# Mutations at an antibody interface with a Nocardiaceae toxin-antitoxin protein

The target was a protein from a Nocardiaceae toxin-antitoxin system.

Target sequence: MGMPSKGPRTVVTSRVPTDVYEILEDWRIAAGVGSVSQYIADVLAMYAGRADLVRELALRKPTY

Starting antibody Fv, with VH and VL each numbered sequentially: VH: EVKLVESGGGLVKPGGSLKLSCAASGFTLENQFMSWVRQTPEKRLEWVVSIFQFDKTLYLDSVKGRFTVSRDNARNILYLQMTSLRSEDTAMYFCARSNYGSRGKHRGMDVWGAGTSVTVSS VL: DVLMTQTPLSLPVSLGDQASISCRSSQTLLNDVGITRLDWFLQKPGQSPKLLIYKASNRASGVPDRFSGSGSGTDFTLKISRVEAEDLGVYYCFQRRQGPYTFGGGTKLEIK

Predicted complex (target, then binder):
Amino acid sequence: MGMPSKGPRTVVTSRVPTDVYEILEDWRIAAGVGSVSQYIADVLAMYAGRADLVRELALRKPTY
Amino acid sequence: EVKLVESGGGLVKPGGSLKLSCAASGFTLENQFMSWVRQTPEKRLEWVVSIFQFDKTLYLDSVKGRFTVSRDNARNILYLQMTSLRSEDTAMYFCARSNYGSRGKHRGMDVWGAGTSVTVSS
Amino acid sequence: DVLMTQTPLSLPVSLGDQASISCRSSQTLLNDVGITRLDWFLQKPGQSPKLLIYKASNRASGVPDRFSGSGSGTDFTLKISRVEAEDLGVYYCFQRRQGPYTFGGGTKLEIK
């Protein structure tokens, strides 16, 4: 699709409570990520042990 | 009653340091979204920093590296540690809470303290 | 940075008049799920700011129904249907759609 990518991507559909979405919005803003969708993708990549597939989220791993 | 009380302001020379406190009562500070907002002598409001759930933070660029927000959850106090102070940091500093904890009601900064004054002057 | 522009800077009124205050943002404040991240504050003389309207149109607790907020995207309006003495002060709009969060320059509501 033009630029080299980090591989194929699959859409995940979920119904997130509105309160949770607003928190995710604040978190993506604090992290400098352009959208909640990209923030979720990056967090899931990190959680799955694939930090190499992160596109925008800061390079440090979150502490759990 | 939900209440925020700031303290620790004062007169300080350029390059100096000050630590502001914001004592919270009527709610638990831990994991609450909190902000520091300052009002300049010209009455302009300027957001300074927010601290979010899990202590994620966002700073105004001009204070990044000089100011550090933190909290003591056991004492229910929010702090703003200010260093390398400049004349443009002169302002009334307010502590404010975002109303995250009221299920389904992310209402922004719904509780404000009365402020504490910081003057940076030679 | 999102620039917030308020007009007018000063709004002289008589008690009982309708007042209208404008706020414009340099970027949309509507997020991807249709929530407008724009709030309004009132600062009365000698007081700290107080939340008046959140998410463009929702009145905060205890705010009389003579206050209404409207708009989406980049153009927002705060209306007061009948100004009372307790409404005097400086009104600020505030965006929390993008960091850094920014305020408008304020609109002073004052008696003619």

All structures and binding changes below were computational predictions for each variant, not measurements.

## The CDR3 loops

The first variant was VH R103Q with VL Y101K. VH Arg103 had only grazed the target's Asp19, while VL Tyr101 had packed on the target's Ile29. Predicted binding was weaker. Neither new residue held a steady contact, and a flexible, charged lysine was probably a poor substitute for a ring against isoleucine.

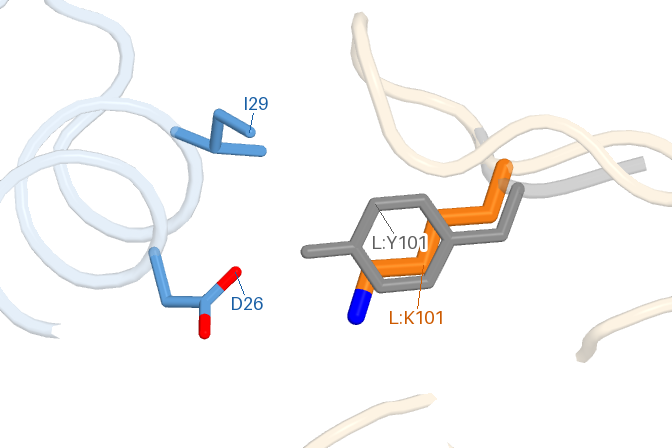
VL Y101K near target Asp26 and Ile29, with the old side chain gray, the new one orange and target residues blue. Dashes in these pictures mark polar contacts in a single prediction; some don't hold up in repeat predictions, and the text doesn't count them.

VH G104M was paired with VL G99Y, replacing glycines that had, respectively, made a backbone hydrogen bond to target Asp19 and brushed Ile29. The pair weakened predicted binding. The hydrogen bond vanished, as did a salt bridge from VL Lys55 to target Glu22, while the tyrosine gained no real packing. The larger side chains may have disturbed the loops.

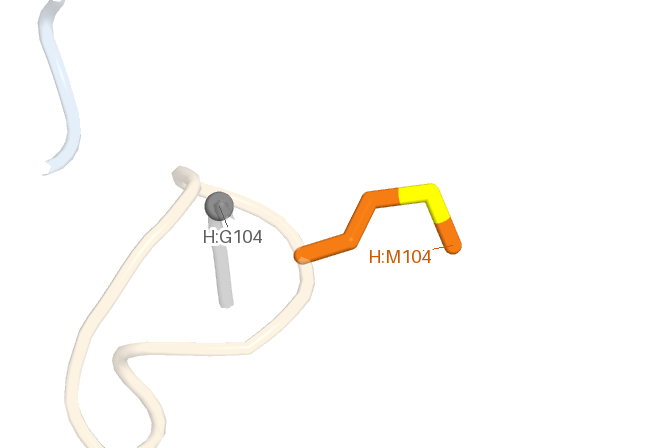
VH G104M, with the old binder overlaid on the new pose and no target residue close enough to draw.

## Contacts along the target's helix

In VH F52W/L58I with VL R97N, three contact residues changed. VH Phe52 had packed on target Asp26 and Ala30, and VH Leu58 on Ala30. VL Arg97 had formed a salt bridge with target Glu25 and a backbone hydrogen bond with the like-charged Arg28. Predicted binding was far weaker. The complex could not be modelled confidently, leaving the cause unresolved.

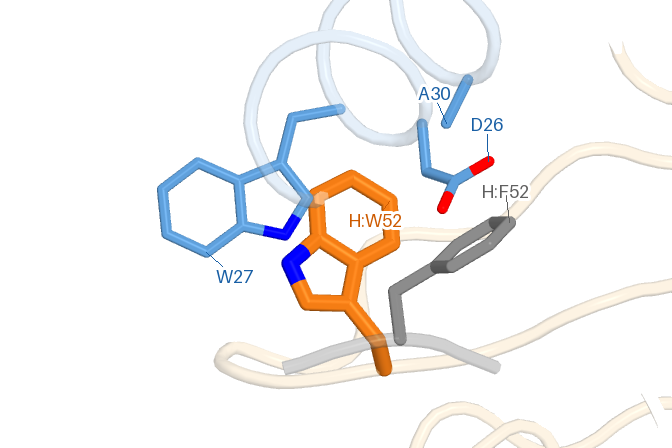
VH F52W beside target Asp26, Trp27 and Ala30.

Next came VL V33N/R37K. VL Val33 had packed on target Tyr21. VL Arg37 had made salt bridges with target Glu22 and Asp26, hydrogen-bonded to the Glu22 backbone and packed on Glu25. Predicted binding was essentially unchanged. The asparagine still met Tyr21, but the lysine kept only the Glu22 bridge. Retained charge and new contacts from VH Gln53 may have offset the losses.

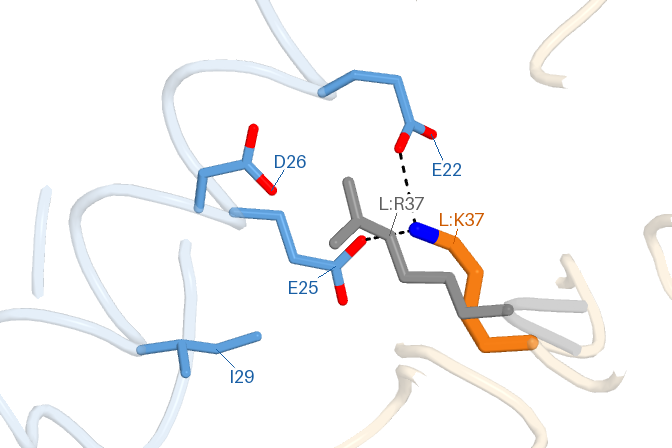
VL R37K among target Glu22, Glu25, Asp26 and Ile29.

VH Q53E/R103S with VL R37I altered that arginine again, along with VH Gln53, which had packed on target Trp27, and the peripheral VH Arg103. This variant had weaker predicted binding. The glutamate packed on target Ile23 instead, and neither serine nor isoleucine made steady contact. Removing two positive charges and adding a negative one plausibly suited this acidic surface poorly.

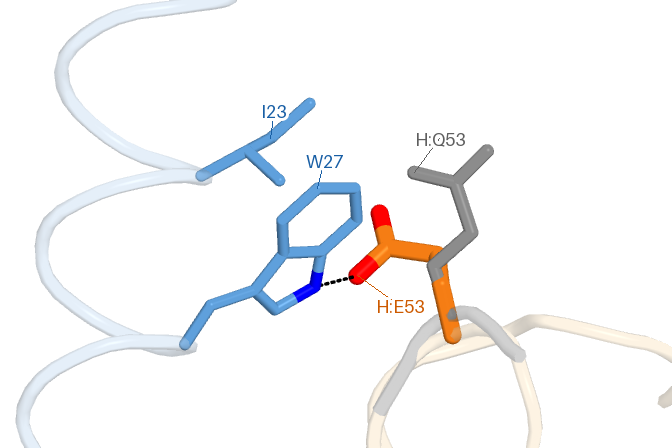
VH Q53E near target Ile23 and Trp27.

VH F52Y with VL Q98E changed the ring lying on target Asp26 and Ala30 and a glutamine hydrogen-bonded to target Arg28. Predicted binding became stronger, making this the incumbent, the design on which further mutations were made. The tyrosine packed as before, while the glutamate formed a salt bridge with Arg28. That charge pairing was the likelier explanation, although it was not tested alone.

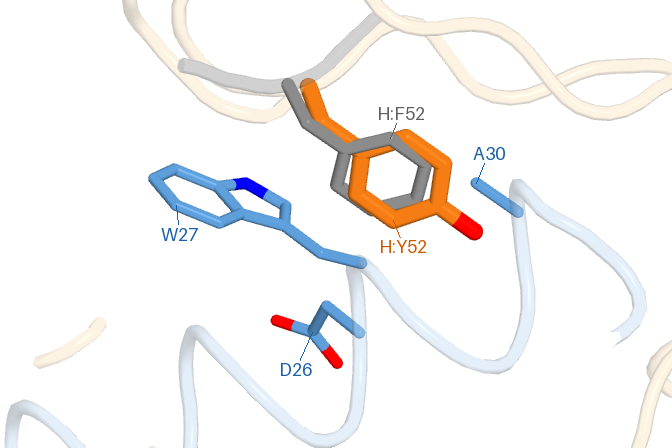
VH F52Y against target Asp26, Trp27 and Ala30.

## Around target Tyr21 and Trp27

VH F54Q/S102R was combined with VL V33I. VH Phe54 had packed on target Trp27 and VL Val33 on Tyr21, whereas VH Ser102 had lacked a steady partner. With stronger predicted binding, all three mutations entered the incumbent. Glutamine and isoleucine preserved the packing, and the arginine just reached target Asp19. VH Gln53 gained packing on target Ile23, while VH Phe33 loosened from Asp26. Better coverage of Tyr21 or added positive charge may have helped.

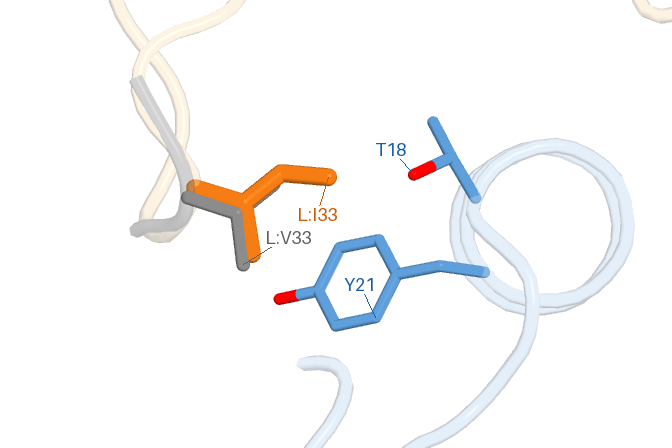
VL V33I beside target Thr18 and Tyr21.

VH Y52F/K56I restored the original ring over target Asp26 and Ala30 and replaced a lysine packed on Trp27. Predicted binding stayed about level, so the incumbent stood. Both residues kept their partners, suggesting that the contacts depended more on hydrocarbon surface than on the hydroxyl or the charge.

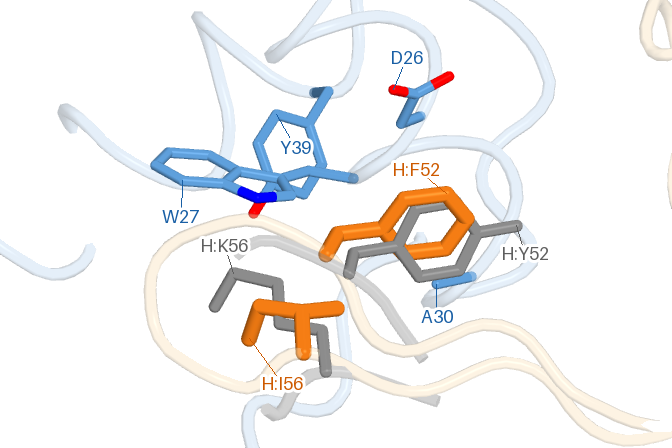
VH Y52F/K56I near target Asp26, Trp27, Ala30 and Tyr39.

## The acidic patch and target Ile29

VH F33L with VL R37W exchanged a ring that skimmed target Asp26 and the arginine bridging Glu22 and Asp26. The result was weaker predicted binding. The leucine remained marginal, and the tryptophan retained only packing on target Glu25, whose salt bridge with VL Arg97 also disappeared. Bulk apparently could not replace charge here.

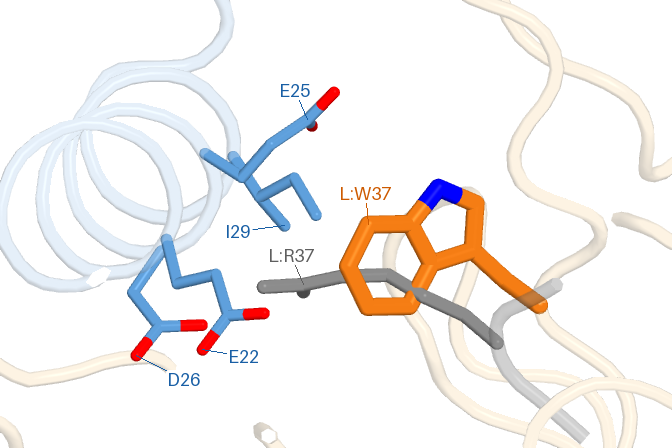
VL R37W among target Glu22, Glu25, Asp26 and Ile29.

VL R96S/G99M changed two residues in only faint contact with target Ile29. Predicted binding proved far weaker. The methionine packed on Ile29, but contacts rearranged widely, with VH Gln53 losing its packing on target Ile23 and VH Gln54 on Trp27. The original pair may have maintained the shape of CDR-L3.

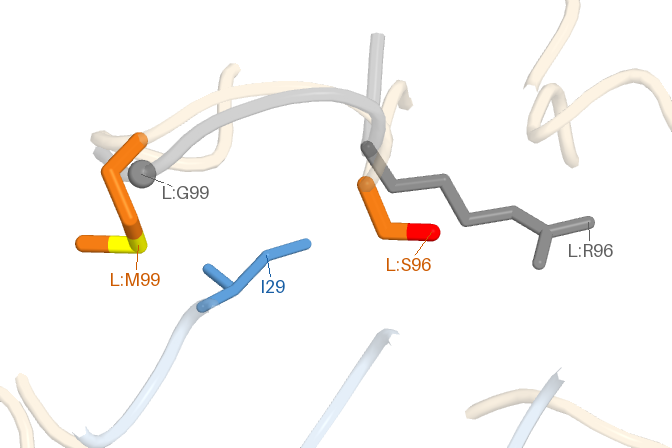
VL R96S/G99M beside target Ile29.

The same two lightly touching residues were replaced in VL R96W/G99V. Again, predicted binding was much weaker. The tryptophan grazed target Glu22 and Asp26, the valine grazed Ile29, and VL Arg97 lost its backbone hydrogen bond to target Arg28. These modest changes hardly explained so large an effect, though they fitted a structural role for one or both original residues.

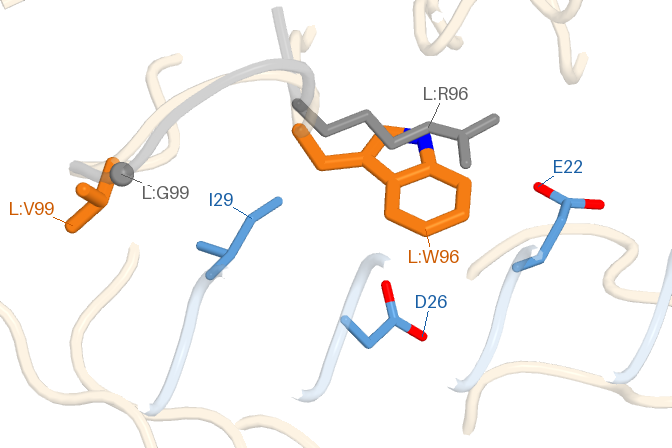
VL R96W/G99V near target Glu22, Asp26 and Ile29.

VH Y52F with VL Y101F removed hydroxyls from the rings on target Asp26 and Ala30 and on Ile29, respectively. Predicted binding was stronger, and both mutations were carried forward. Both rings packed as before. Because VH Y52F had appeared in a neutral variant, VL Y101F seemed the likelier contributor, perhaps by offering Ile29 a less polar partner.

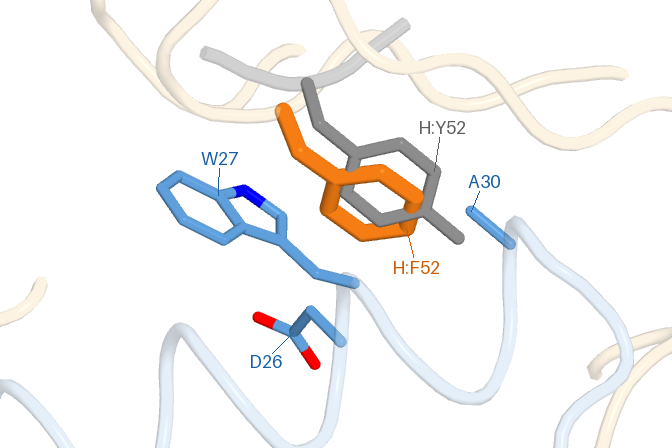
VH Y52F against target Asp26, Trp27 and Ala30.

## The VL contact loops and neighboring VH residues

VH G104A accompanied VL I33F/R97F. VH Gly104 by then only brushed target Asp19, VL Ile33 packed on Tyr21, and VL Arg97 engaged Glu25 and Arg28. These mutations gave weaker predicted binding. The alanine made no steady contact, and VL Phe33 stayed on Tyr21. VL Phe97 kept the backbone hydrogen bond but lost the Glu25 salt bridge, possibly outweighing any relief of repulsion from Arg28.

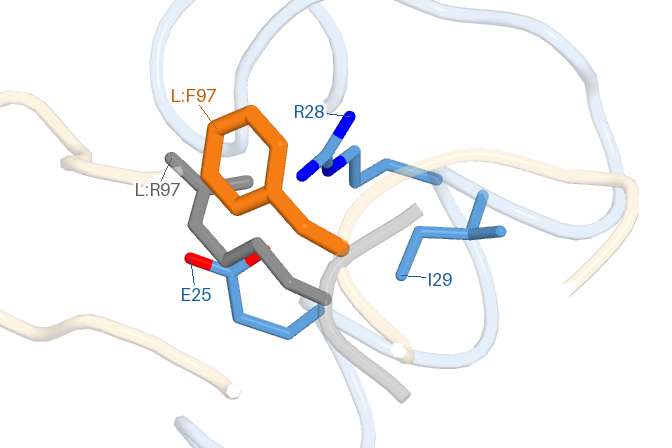
VL R97F near target Glu25, Arg28 and Ile29.

VL R37G/E98Q removed the charges paired with target Glu22 and Asp26 and with Arg28, respectively. Predicted binding was weaker than the incumbent's. The glycine had no steady partner, the glutamine offered Arg28 only a hydrogen bond, and VL Asn31 released target Glu25. The lost salt bridges were the probable cause.

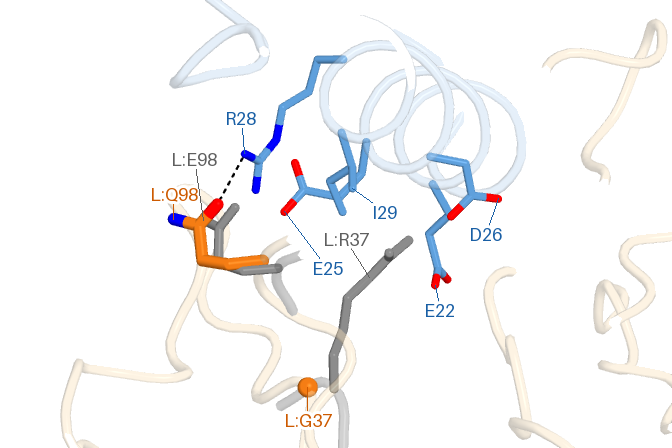
VL R37G/E98Q near target Glu22, Glu25, Asp26, Arg28 and Ile29.

VH R107F with VL F101W replaced an arginine skimming target Glu22 and the ring on Ile29. Weaker predicted binding followed. VH Phe107 made no steady contact, and the tryptophan only grazed target Asp26 and Ile29, suggesting that the larger ring fitted poorly.

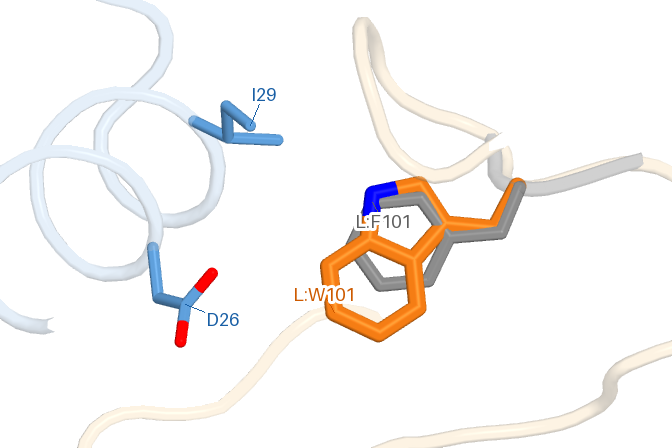
VL F101W beside target Asp26 and Ile29.

VH F52L/G101L with VL F101V altered the rings on target Asp26, Ala30 and Ile29, plus a glycine at the edge of Asp19. Predicted binding was far weaker. VH Leu52 shifted from target Asp26 to Trp27 while keeping Ala30, VH Leu101 packed on Ile23, and the valine scarcely reached Ile29. VH Gln53 and VH Gln54 lost contacts with Trp27. Losing both rings while filling the glycine position may have unseated the antibody.

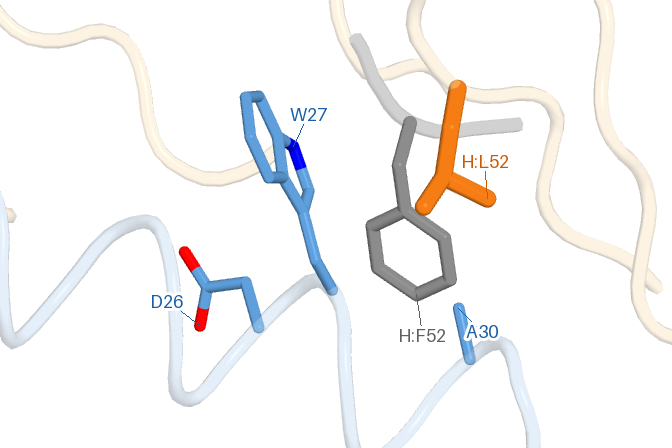
VH F52L near target Asp26, Trp27 and Ala30, with the old binder overlaid on the new pose.

## The resulting interface

The best design carried VH F54Q/S102R and VL V33I/Q98E/Y101F. Its interface was confidently modelled, and its predicted binding was far stronger than that of the starting antibody.

Final sequences: VH: EVKLVESGGGLVKPGGSLKLSCAASGFTLENQFMSWVRQTPEKRLEWVVSIFQQDKTLYLDSVKGRFTVSRDNARNILYLQMTSLRSEDTAMYFCARSNYGRRGKHRGMDVWGAGTSVTVSS VL: DVLMTQTPLSLPVSLGDQASISCRSSQTLLNDIGITRLDWFLQKPGQSPKLLIYKASNRASGVPDRFSGSGSGTDFTLKISRVEAEDLGVYYCFQRREGPFTFGGGTKLEIK

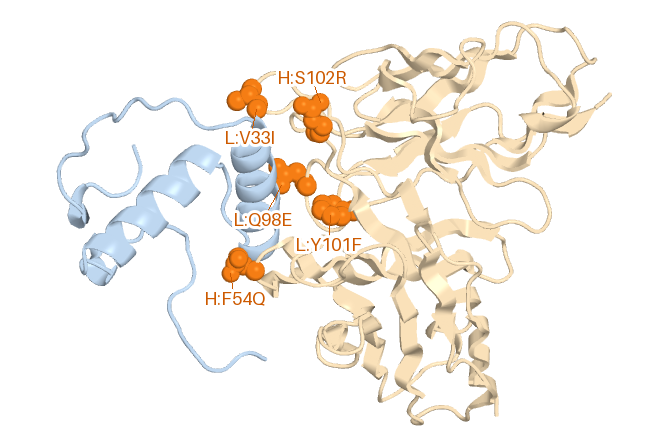
The final complex, with the target pale blue, the binder pale orange and side chains differing from the start as orange spheres.

The predictions favored complementary charges along the target's helix: VL Arg37 facing Glu22 and Asp26, VL Lys55 facing Glu22, VL Arg97 facing Glu25, and VL Glu98 facing Arg28. Lysine appeared tolerable at VL 37, but every variant with an uncharged residue there had weaker predicted binding.

For packing, they favored phenylalanine or tyrosine at VH 52 over target Asp26 and Ala30, phenylalanine at VL 101 on Ile29, and isoleucine at VL 33 on Tyr21. VH Tyr100 covered target Ile23, while Trp27 accepted varied side chains at VH 54 and 56.

They disfavored lysine, valine or tryptophan at VL 101, larger residues in place of VH Gly104, and joint replacement of VL Arg96 and VL Gly99. Because mutations always came in groups, each of these preferences remained an inference.